# Side-chain replacements in a nanobody designed against a minor tail protein

Target, a minor tail protein (possibly a single domain of it): MSELAASLERIVTALEAAGVSATTDARNLNPPCAWVTVADVTTPTLCGGYQVRAAVCLIAGDFGSGQSLGALGELLDKAAEVVTFDEPVKPMTVTPPGVGVALPALVITTTT

Starting nanobody (VHH): EVQLVESGGGLVQAGGSLRLSCVASGIDISNSIMAWYRQPPGNERDWVATILGSRLFYADSVKGRFTVSRDNAKNTLYLQMNSLEPEDTATYYCWDMEFNIWGQGTLVTVSS

Structure prediction before any mutation:
């Protein structure tokens, strides 16, 4: 398993241990869940491997579902137990590959 | 006919203050996740601040200077901007996540 893929899977494992269904494969989204993908890869240090900045996209459902605040709040609270937030969480739309539609998300950036 | 309308933009000298308003009609924003974004001239739209229930999040570049609030009786989201700098020059947009609705934007120009 590549170091990049291993980094993302460690995040998935941590999220699942906290009770957040998570996947790196956008075709397998089953909201409410976390979609974990690469945000950025930084230059390796002399003493270590790559630093991977991941995006943890918390998705509760489609726009207009009426459940966003409660469902996303719960996902956020659980994710906060197991991932470090590099930046303040931000609401945005994401269009996961293979899904074909934009979805509302709370996006966490974290470094592995 | 769902609408968000920003106002309160204008020209201000560095160090000054402005208060932006985002008035919603056709929807009730009291339980929505809402955000302020800004688009500097010639650049991408950047996240500024979020209101998520009782939680407030701010981009690092505005933290301590900007305050988001909501007046549910007026169905209005506010952005109080203090200690303005030339780098804050942008068109400011409000966004309602639940309904995926953007306002038209209000221009803020900060002169040195």

The site comprised a helical face of the target (S68, L69, L72, G73, L76, D77), strand segments K90–T93 and P104–L106, and loop residues F63, G64, P88 and V89. In the starting model, the binder's CDR1 and CDR2 met the helix, CDR3 reached the strands and the G64 loop, and framework residues Y37 and W47 lay against the stretch around target P91. Both chains are numbered sequentially, without an antibody numbering scheme.

All structures and binding effects were computed from models, not measured. Each step modified the baseline, meaning the best design up to that point, and every replacement was in the binder.

## 1. S32H

Scoring of S32H against the target placed its predicted binding above that of the starting design. Neither serine nor histidine at this CDR1 position held a steady contact with the target, so the contacts did not explain the gain. H32 was carried forward.

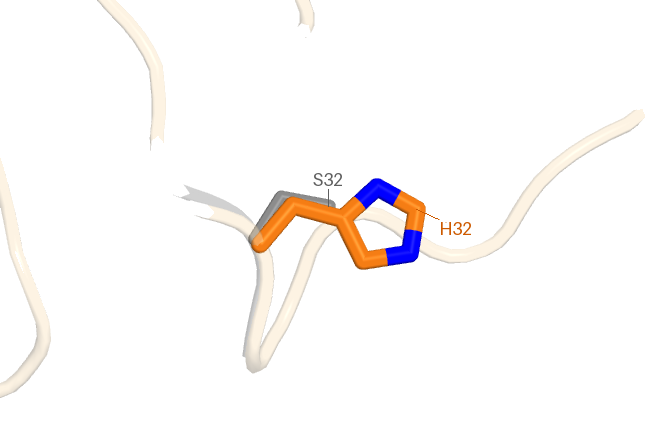
The S32H position, with the old side chain in gray and the new in orange; target residues, blue in these close-ups, are too distant to appear here. These views use one predicted model apiece and draw its polar contacts as dashes; the discussion ignores those that don't recur across predictions.

## 2. L52F+R55N+Y58W

The CDR2 variant L52F+R55N+Y58W was predicted to be strongly destabilizing for binding. In the baseline, binder L52 rested against target L69 and L106, R55 formed a salt bridge with target D77, and Y58 only grazed target P88. The variant could not be placed with confidence and was discarded. Loss of the charge pair or crowding by the larger rings may have been responsible.

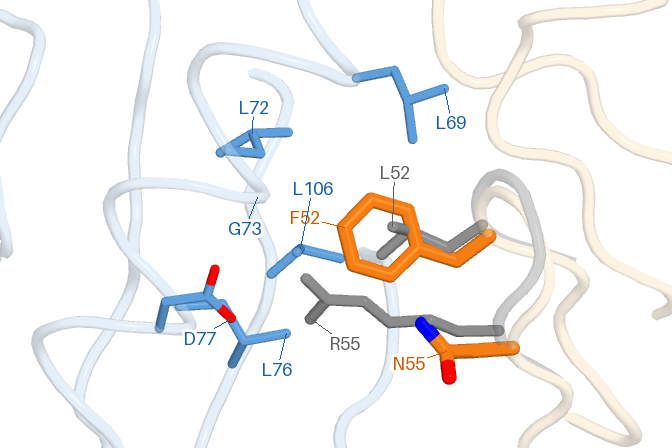
L52F and R55N, with target L69, L72, D77 and L106.

## 3. E98D

Following E98D, the modelled complex was less stable. In CDR3, E98 had lain against target G64 and G66 and hydrogen-bonded to S68 and the backbone of S65 and G66. D98 kept only the backbone-to-backbone hydrogen bond with G64, probably because aspartate, one methylene shorter, could not reach the other partners. The baseline retained E98.

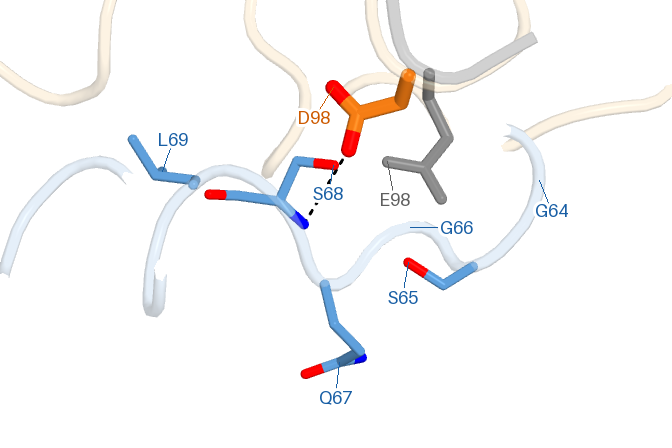
E98D beside the target segment from G64 to L69.

## 4. L52E+G53S+F57I

With L52E+G53S+F57I, binding was expected to fall far below the baseline. No reliable pose emerged, and the variant was dropped. Glutamate brought a charge to the CDR2 position that had faced target L69 and L106, a likely poor match for leucines. The variant also added a side chain at binder G53, which skimmed target L69, and removed the F57 ring from target V89.

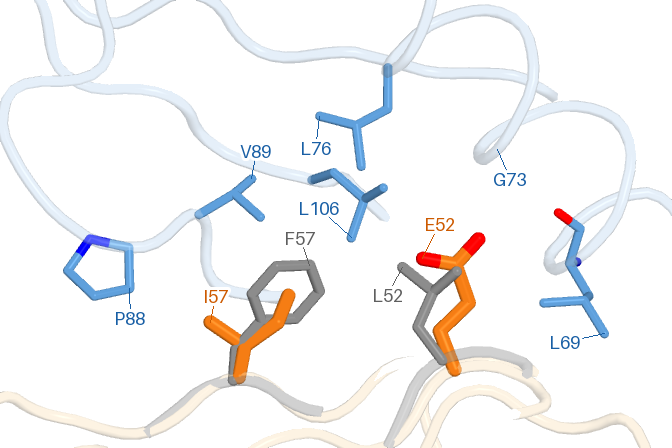
F57I and L52E laid onto the earlier design's pose, with target L69, V89 and L106.

## 5. N31T+L52M+E98D

N31T+L52M+E98D ranked above the baseline in predicted binding. Binder M52 preserved the contacts with target L69 and L106 and also reached L72, suggesting that a flexible nonpolar chain suited this group of leucines. T31 in CDR1, like N31, only brushed target L69, while D98 gave up the same contacts as in step 3.

Because E98D had been unfavorable alone, the gain probably arose from one or both of its companions, though neither was tested separately. All three replacements entered the baseline.

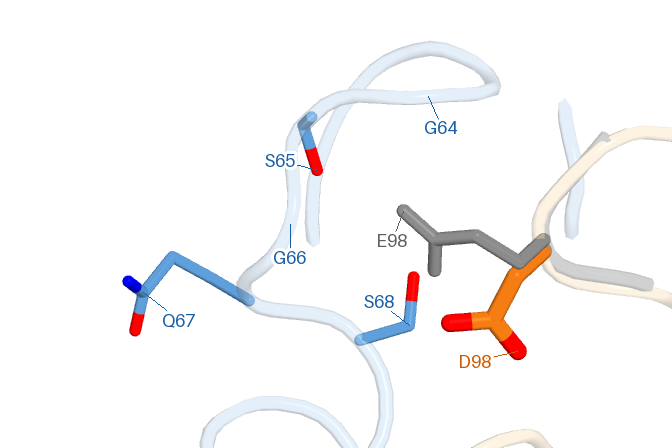
E98D with the target segment from G64 to S68.

## 6. I33M+F57N+N100W

The computed effect of I33M+F57N+N100W on binding was strongly destabilizing. In the baseline, binder I33 (CDR1) sat against target S68, L69 and L72, F57 (CDR2) against V89, and N100 (CDR3) against F63. The variant had no dependable binding geometry and was set aside. A small polar amide would be a poor substitute for the ring covering V89, but the changes in shape at 33 and 100 could also have contributed.

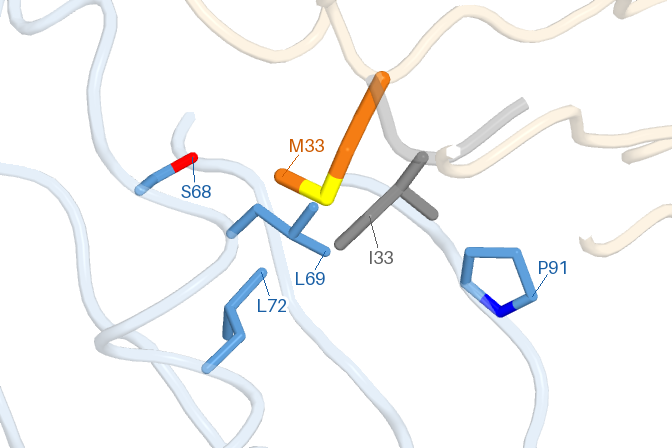
I33M with target S68, L69, L72 and P91.

## 7. I33F+Y58R+F99Y

After I33F+Y58R+F99Y, the complex was predicted to be much less stable. Its pose was too uncertain to assign contacts, and the baseline stood. Phenylalanine may have been too bulky for the space binder I33 occupied against the target helix. The variant also put a charge at 58, near target P88, and a hydroxyl on the CDR3 ring that had rested on target G64, so the cause remained open.

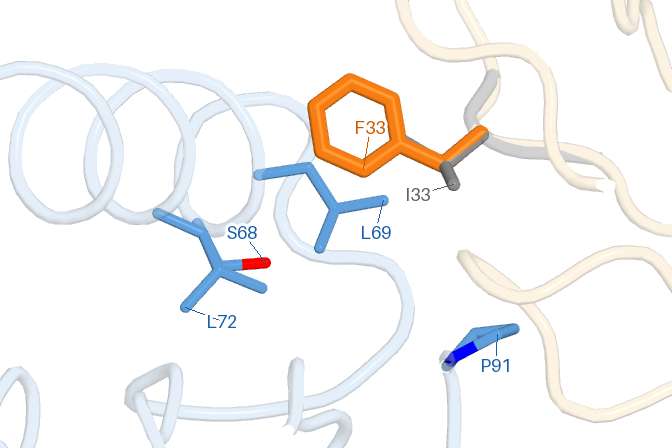
I33F with target S68, L69, L72 and P91.

## 8. I33Y+G53Y+F57R

For I33Y+G53Y+F57R, a large decrease in binding was expected. The model yielded no trustworthy placement, and nothing was kept. Tyrosines at binder positions 33 and 53 both added bulk near target L69, while arginine replaced the nonpolar partner of target V89. Crowding at the helix and a charge against valine were both plausible causes.

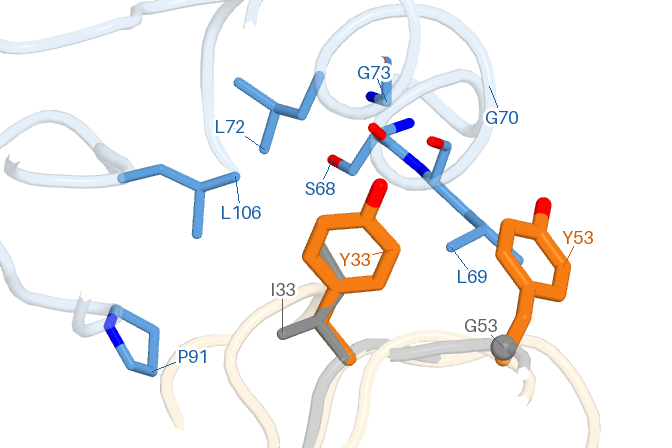
I33Y and G53Y laid onto the earlier design's pose, with target residues including S68, L69, G70 and L72.

## 9. R55A

Scoring placed R55A far below the baseline in predicted binding. Binder R55 had paired its positive charge with D77 on the target helix, whereas the short, neutral A55 made no persistent target contact. As a single replacement, this isolated the importance of the arginine, most likely through its salt bridge. It also offered a possible explanation for step 2. R55 was retained.

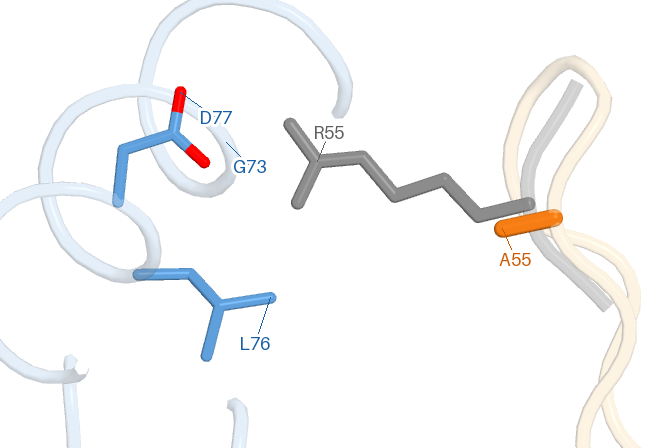
R55A with target G73, L76 and D77.

## 10. A35V+T50S+M97F

A35V+T50S+M97F was predicted to stabilize binding. In CDR1, V35 packed against target P91, which alanine had scarcely reached, and the smaller S50 in CDR2 maintained its own contact with that proline. In CDR3, F97 kept the contacts of methionine with target P91, P104, A105 and L106 and extended to L72, while binder I33 lost its contact with L72.

The larger nonpolar side chains probably filled the space between the target's helix and strands more completely, although no replacement could be credited individually. All three were carried forward.

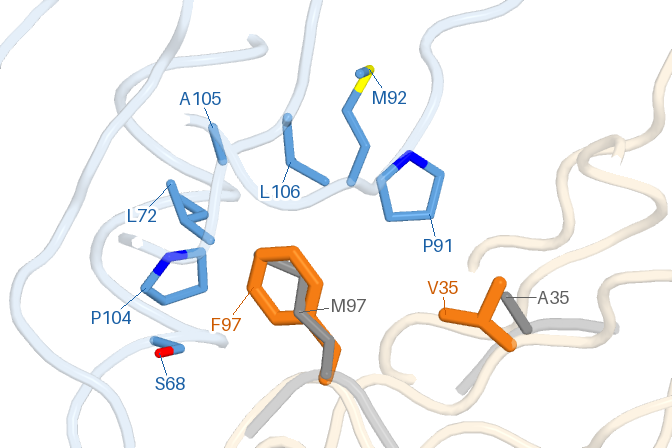
M97F and A35V, with target L72, P91, P104, A105 and L106.

## 11. G53M+F97T+N100I

Following G53M+F97T+N100I, the modelled complex was far less stable. No convincing pose was found, and the variant was not adopted. Threonine was probably too small and polar to span the surface from target L72 to L106 that binder F97 had covered. Added bulk at 53, near target L69, and branching at 100, beside target F63, were other possible contributors.

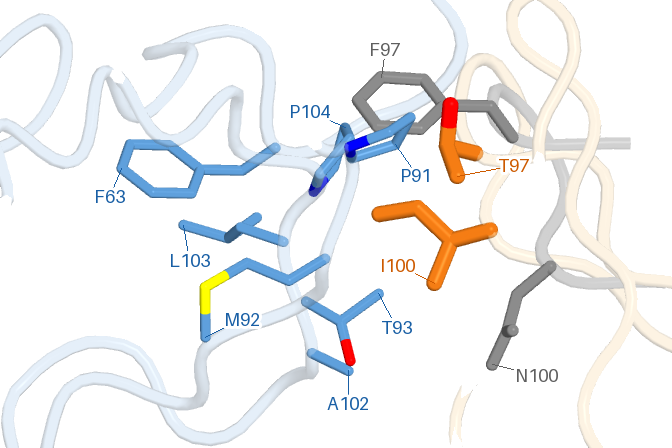
F97T and N100I, with target residues including F63, P91 and P104.

## 12. V35I+F99P+N100D

With V35I+F99P+N100D in place, binding was expected to drop sharply. Binder I35, P99 and D100 still met target P91, G64 and F63, respectively, but contacts shifted elsewhere. Binder H32 gained a contact with target G66, and R55 packed against target G73 and hydrogen-bonded to its backbone. Meanwhile, binder S50, D60 and W95 lost their contacts with target P91, P88 and T93, respectively.

This pattern suggested a slight displacement away from the P88–T93 stretch, perhaps caused by the larger isoleucine or by proline constraining CDR3. The baseline was unchanged.

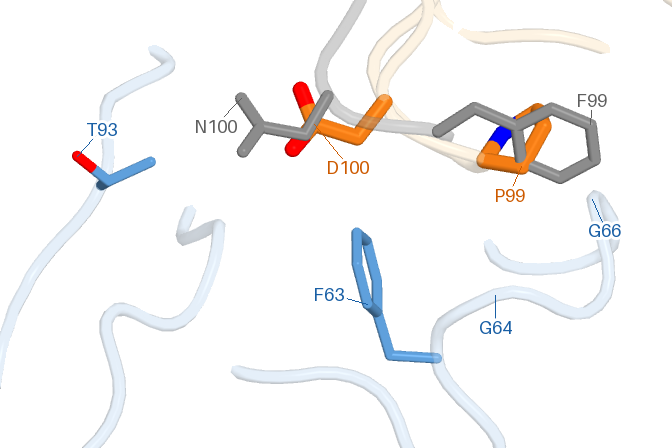
F99P and N100D, with target F63, G64, G66 and T93.

## 13. R55K+F97R+N100Y

R55K+F97R+N100Y fell far below the baseline in computed binding. The variant lacked a well-defined pose and was discarded. Arginine at binder position 97 directed a charge toward the nonpolar patch around target L72 and P104, a likely penalty, and tyrosine added bulk beside target F63. Lysine preserved the positive charge at 55, but whether it could serve as the partner of target D77 could not be judged in this combination.

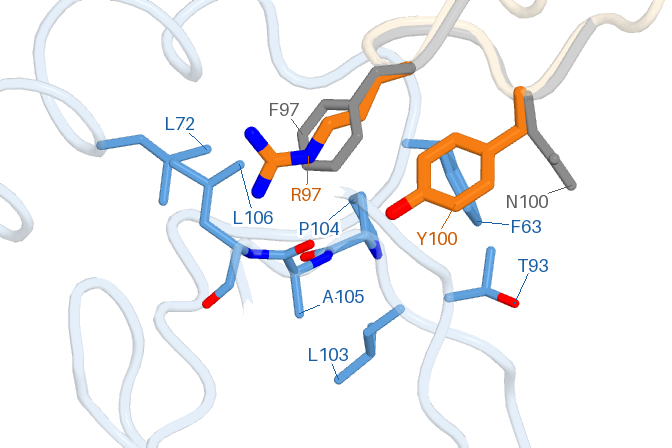
F97R and N100Y laid onto the earlier design's pose, with target residues including F63, L72, P104 and L106.

## 14. G53Y+R55Q+Y58R

The prediction for G53Y+R55Q+Y58R was a large destabilization of binding. This CDR2 variant could not be positioned reliably and was not kept. Neutral glutamine could not reproduce the salt bridge to target D77, consistent with the result for R55A. Tyrosine at binder position 53 may also have crowded target L69, and the effect of arginine at 58 was unresolved.

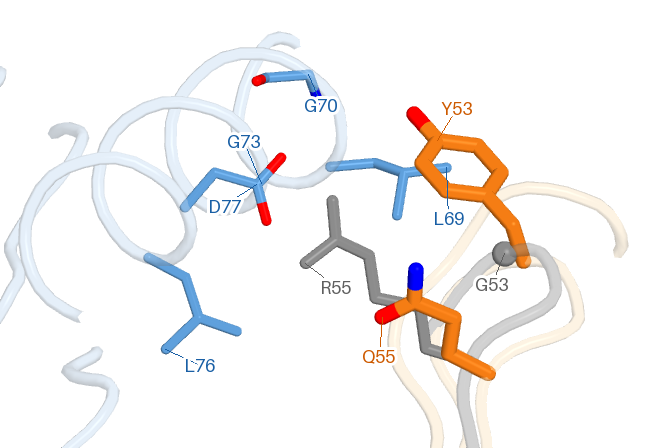
R55Q and G53Y laid onto the earlier design's pose, with target L69, G70, G73, L76 and D77.

## 15. R55N+W95M+F97M

After R55N+W95M+F97M, predicted stability of the complex was much lower. The pose was again uncertain, and the baseline was retained. Besides losing the charge opposite target D77, the binder lost the broad CDR3 tryptophan that had covered target P91, M92 and T93. Methionine at 97 had been compatible with a defined interface in earlier baselines, so its return seemed the least likely main cause.

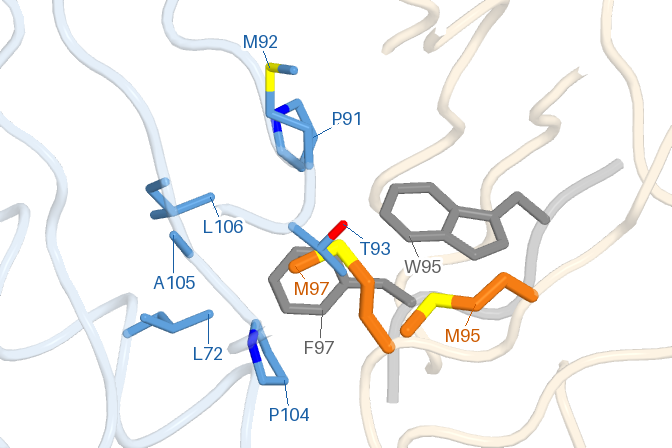
F97M and W95M, with target L72, P91–T93 and P104–L106.

## 16. Y58K

With Y58K, binding was expected to stay about level with the baseline. Lysine, like tyrosine, made only marginal contact with target P88, and an added contact between binder W47 and target V89 brought no clear benefit. This CDR2 position appeared peripheral enough to accept a charge, which suggested that Y58R had not been the main liability in steps 7 and 14. Y58 was retained.

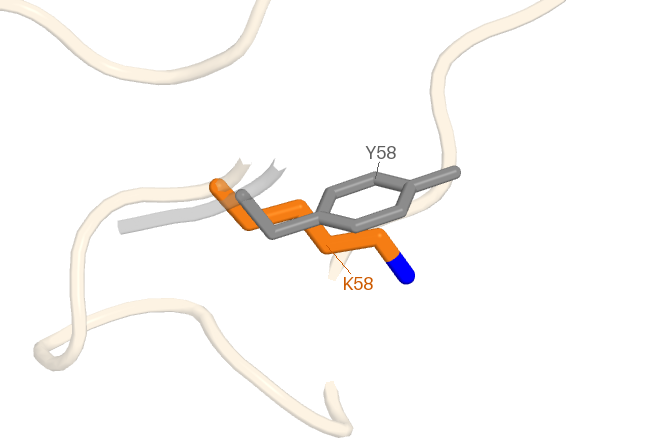
The Y58K position, with no target residue near enough to be drawn.

## The resulting design and what the target favors

The best design overall came from step 10 and carried N31T+S32H+A35V+T50S+L52M+M97F+E98D. Its interface was modelled with confidence, and its predicted binding was far better than that of the starting design.

Final sequence: EVQLVESGGGLVQAGGSLRLSCVASGIDISTHIMVWYRQPPGNERDWVASIMGSRLFYADSVKGRFTVSRDNAKNTLYLQMNSLEPEDTATYYCWDFDFNIWGQGTLVTVSS

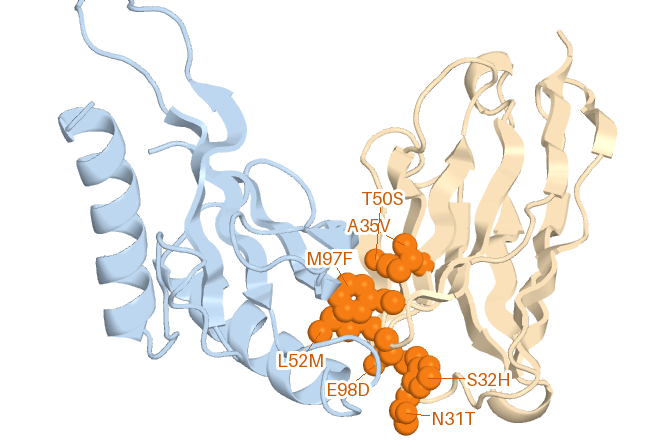
The whole final complex, with the target in pale blue, the binder in pale orange and side chains that differ from the start as orange spheres.

The predictions favored a close-fitting, mostly nonpolar surface centered on target P91. Binder V35, S50, W47, W95 and F97 surrounded this proline, and Y37 hydrogen-bonded to its backbone. The preferred design used a large hydrophobic side chain at 97 to bridge target L72 and P104–L106, a flexible nonpolar one at 52 against L69, L72 and L106, isoleucine at 33 against L69, and an aromatic ring at 57 over V89.

Among polar contacts, the clearest preference was for arginine at binder position 55, opposite target D77. At the G64 loop, the longer glutamate was favored at 98 in the only direct comparison, although the final design carried aspartate. Binder F99 and N100 lay against target G64 and F63, and position 58 tolerated lysine.

The predictions argued most directly against removing R55. They also disfavored variants with charged or small polar residues at 52, 57 or 97, rings at 33, any tested side chain at 53, or proline at 99, but these cautions were less certain because each came from combined replacements.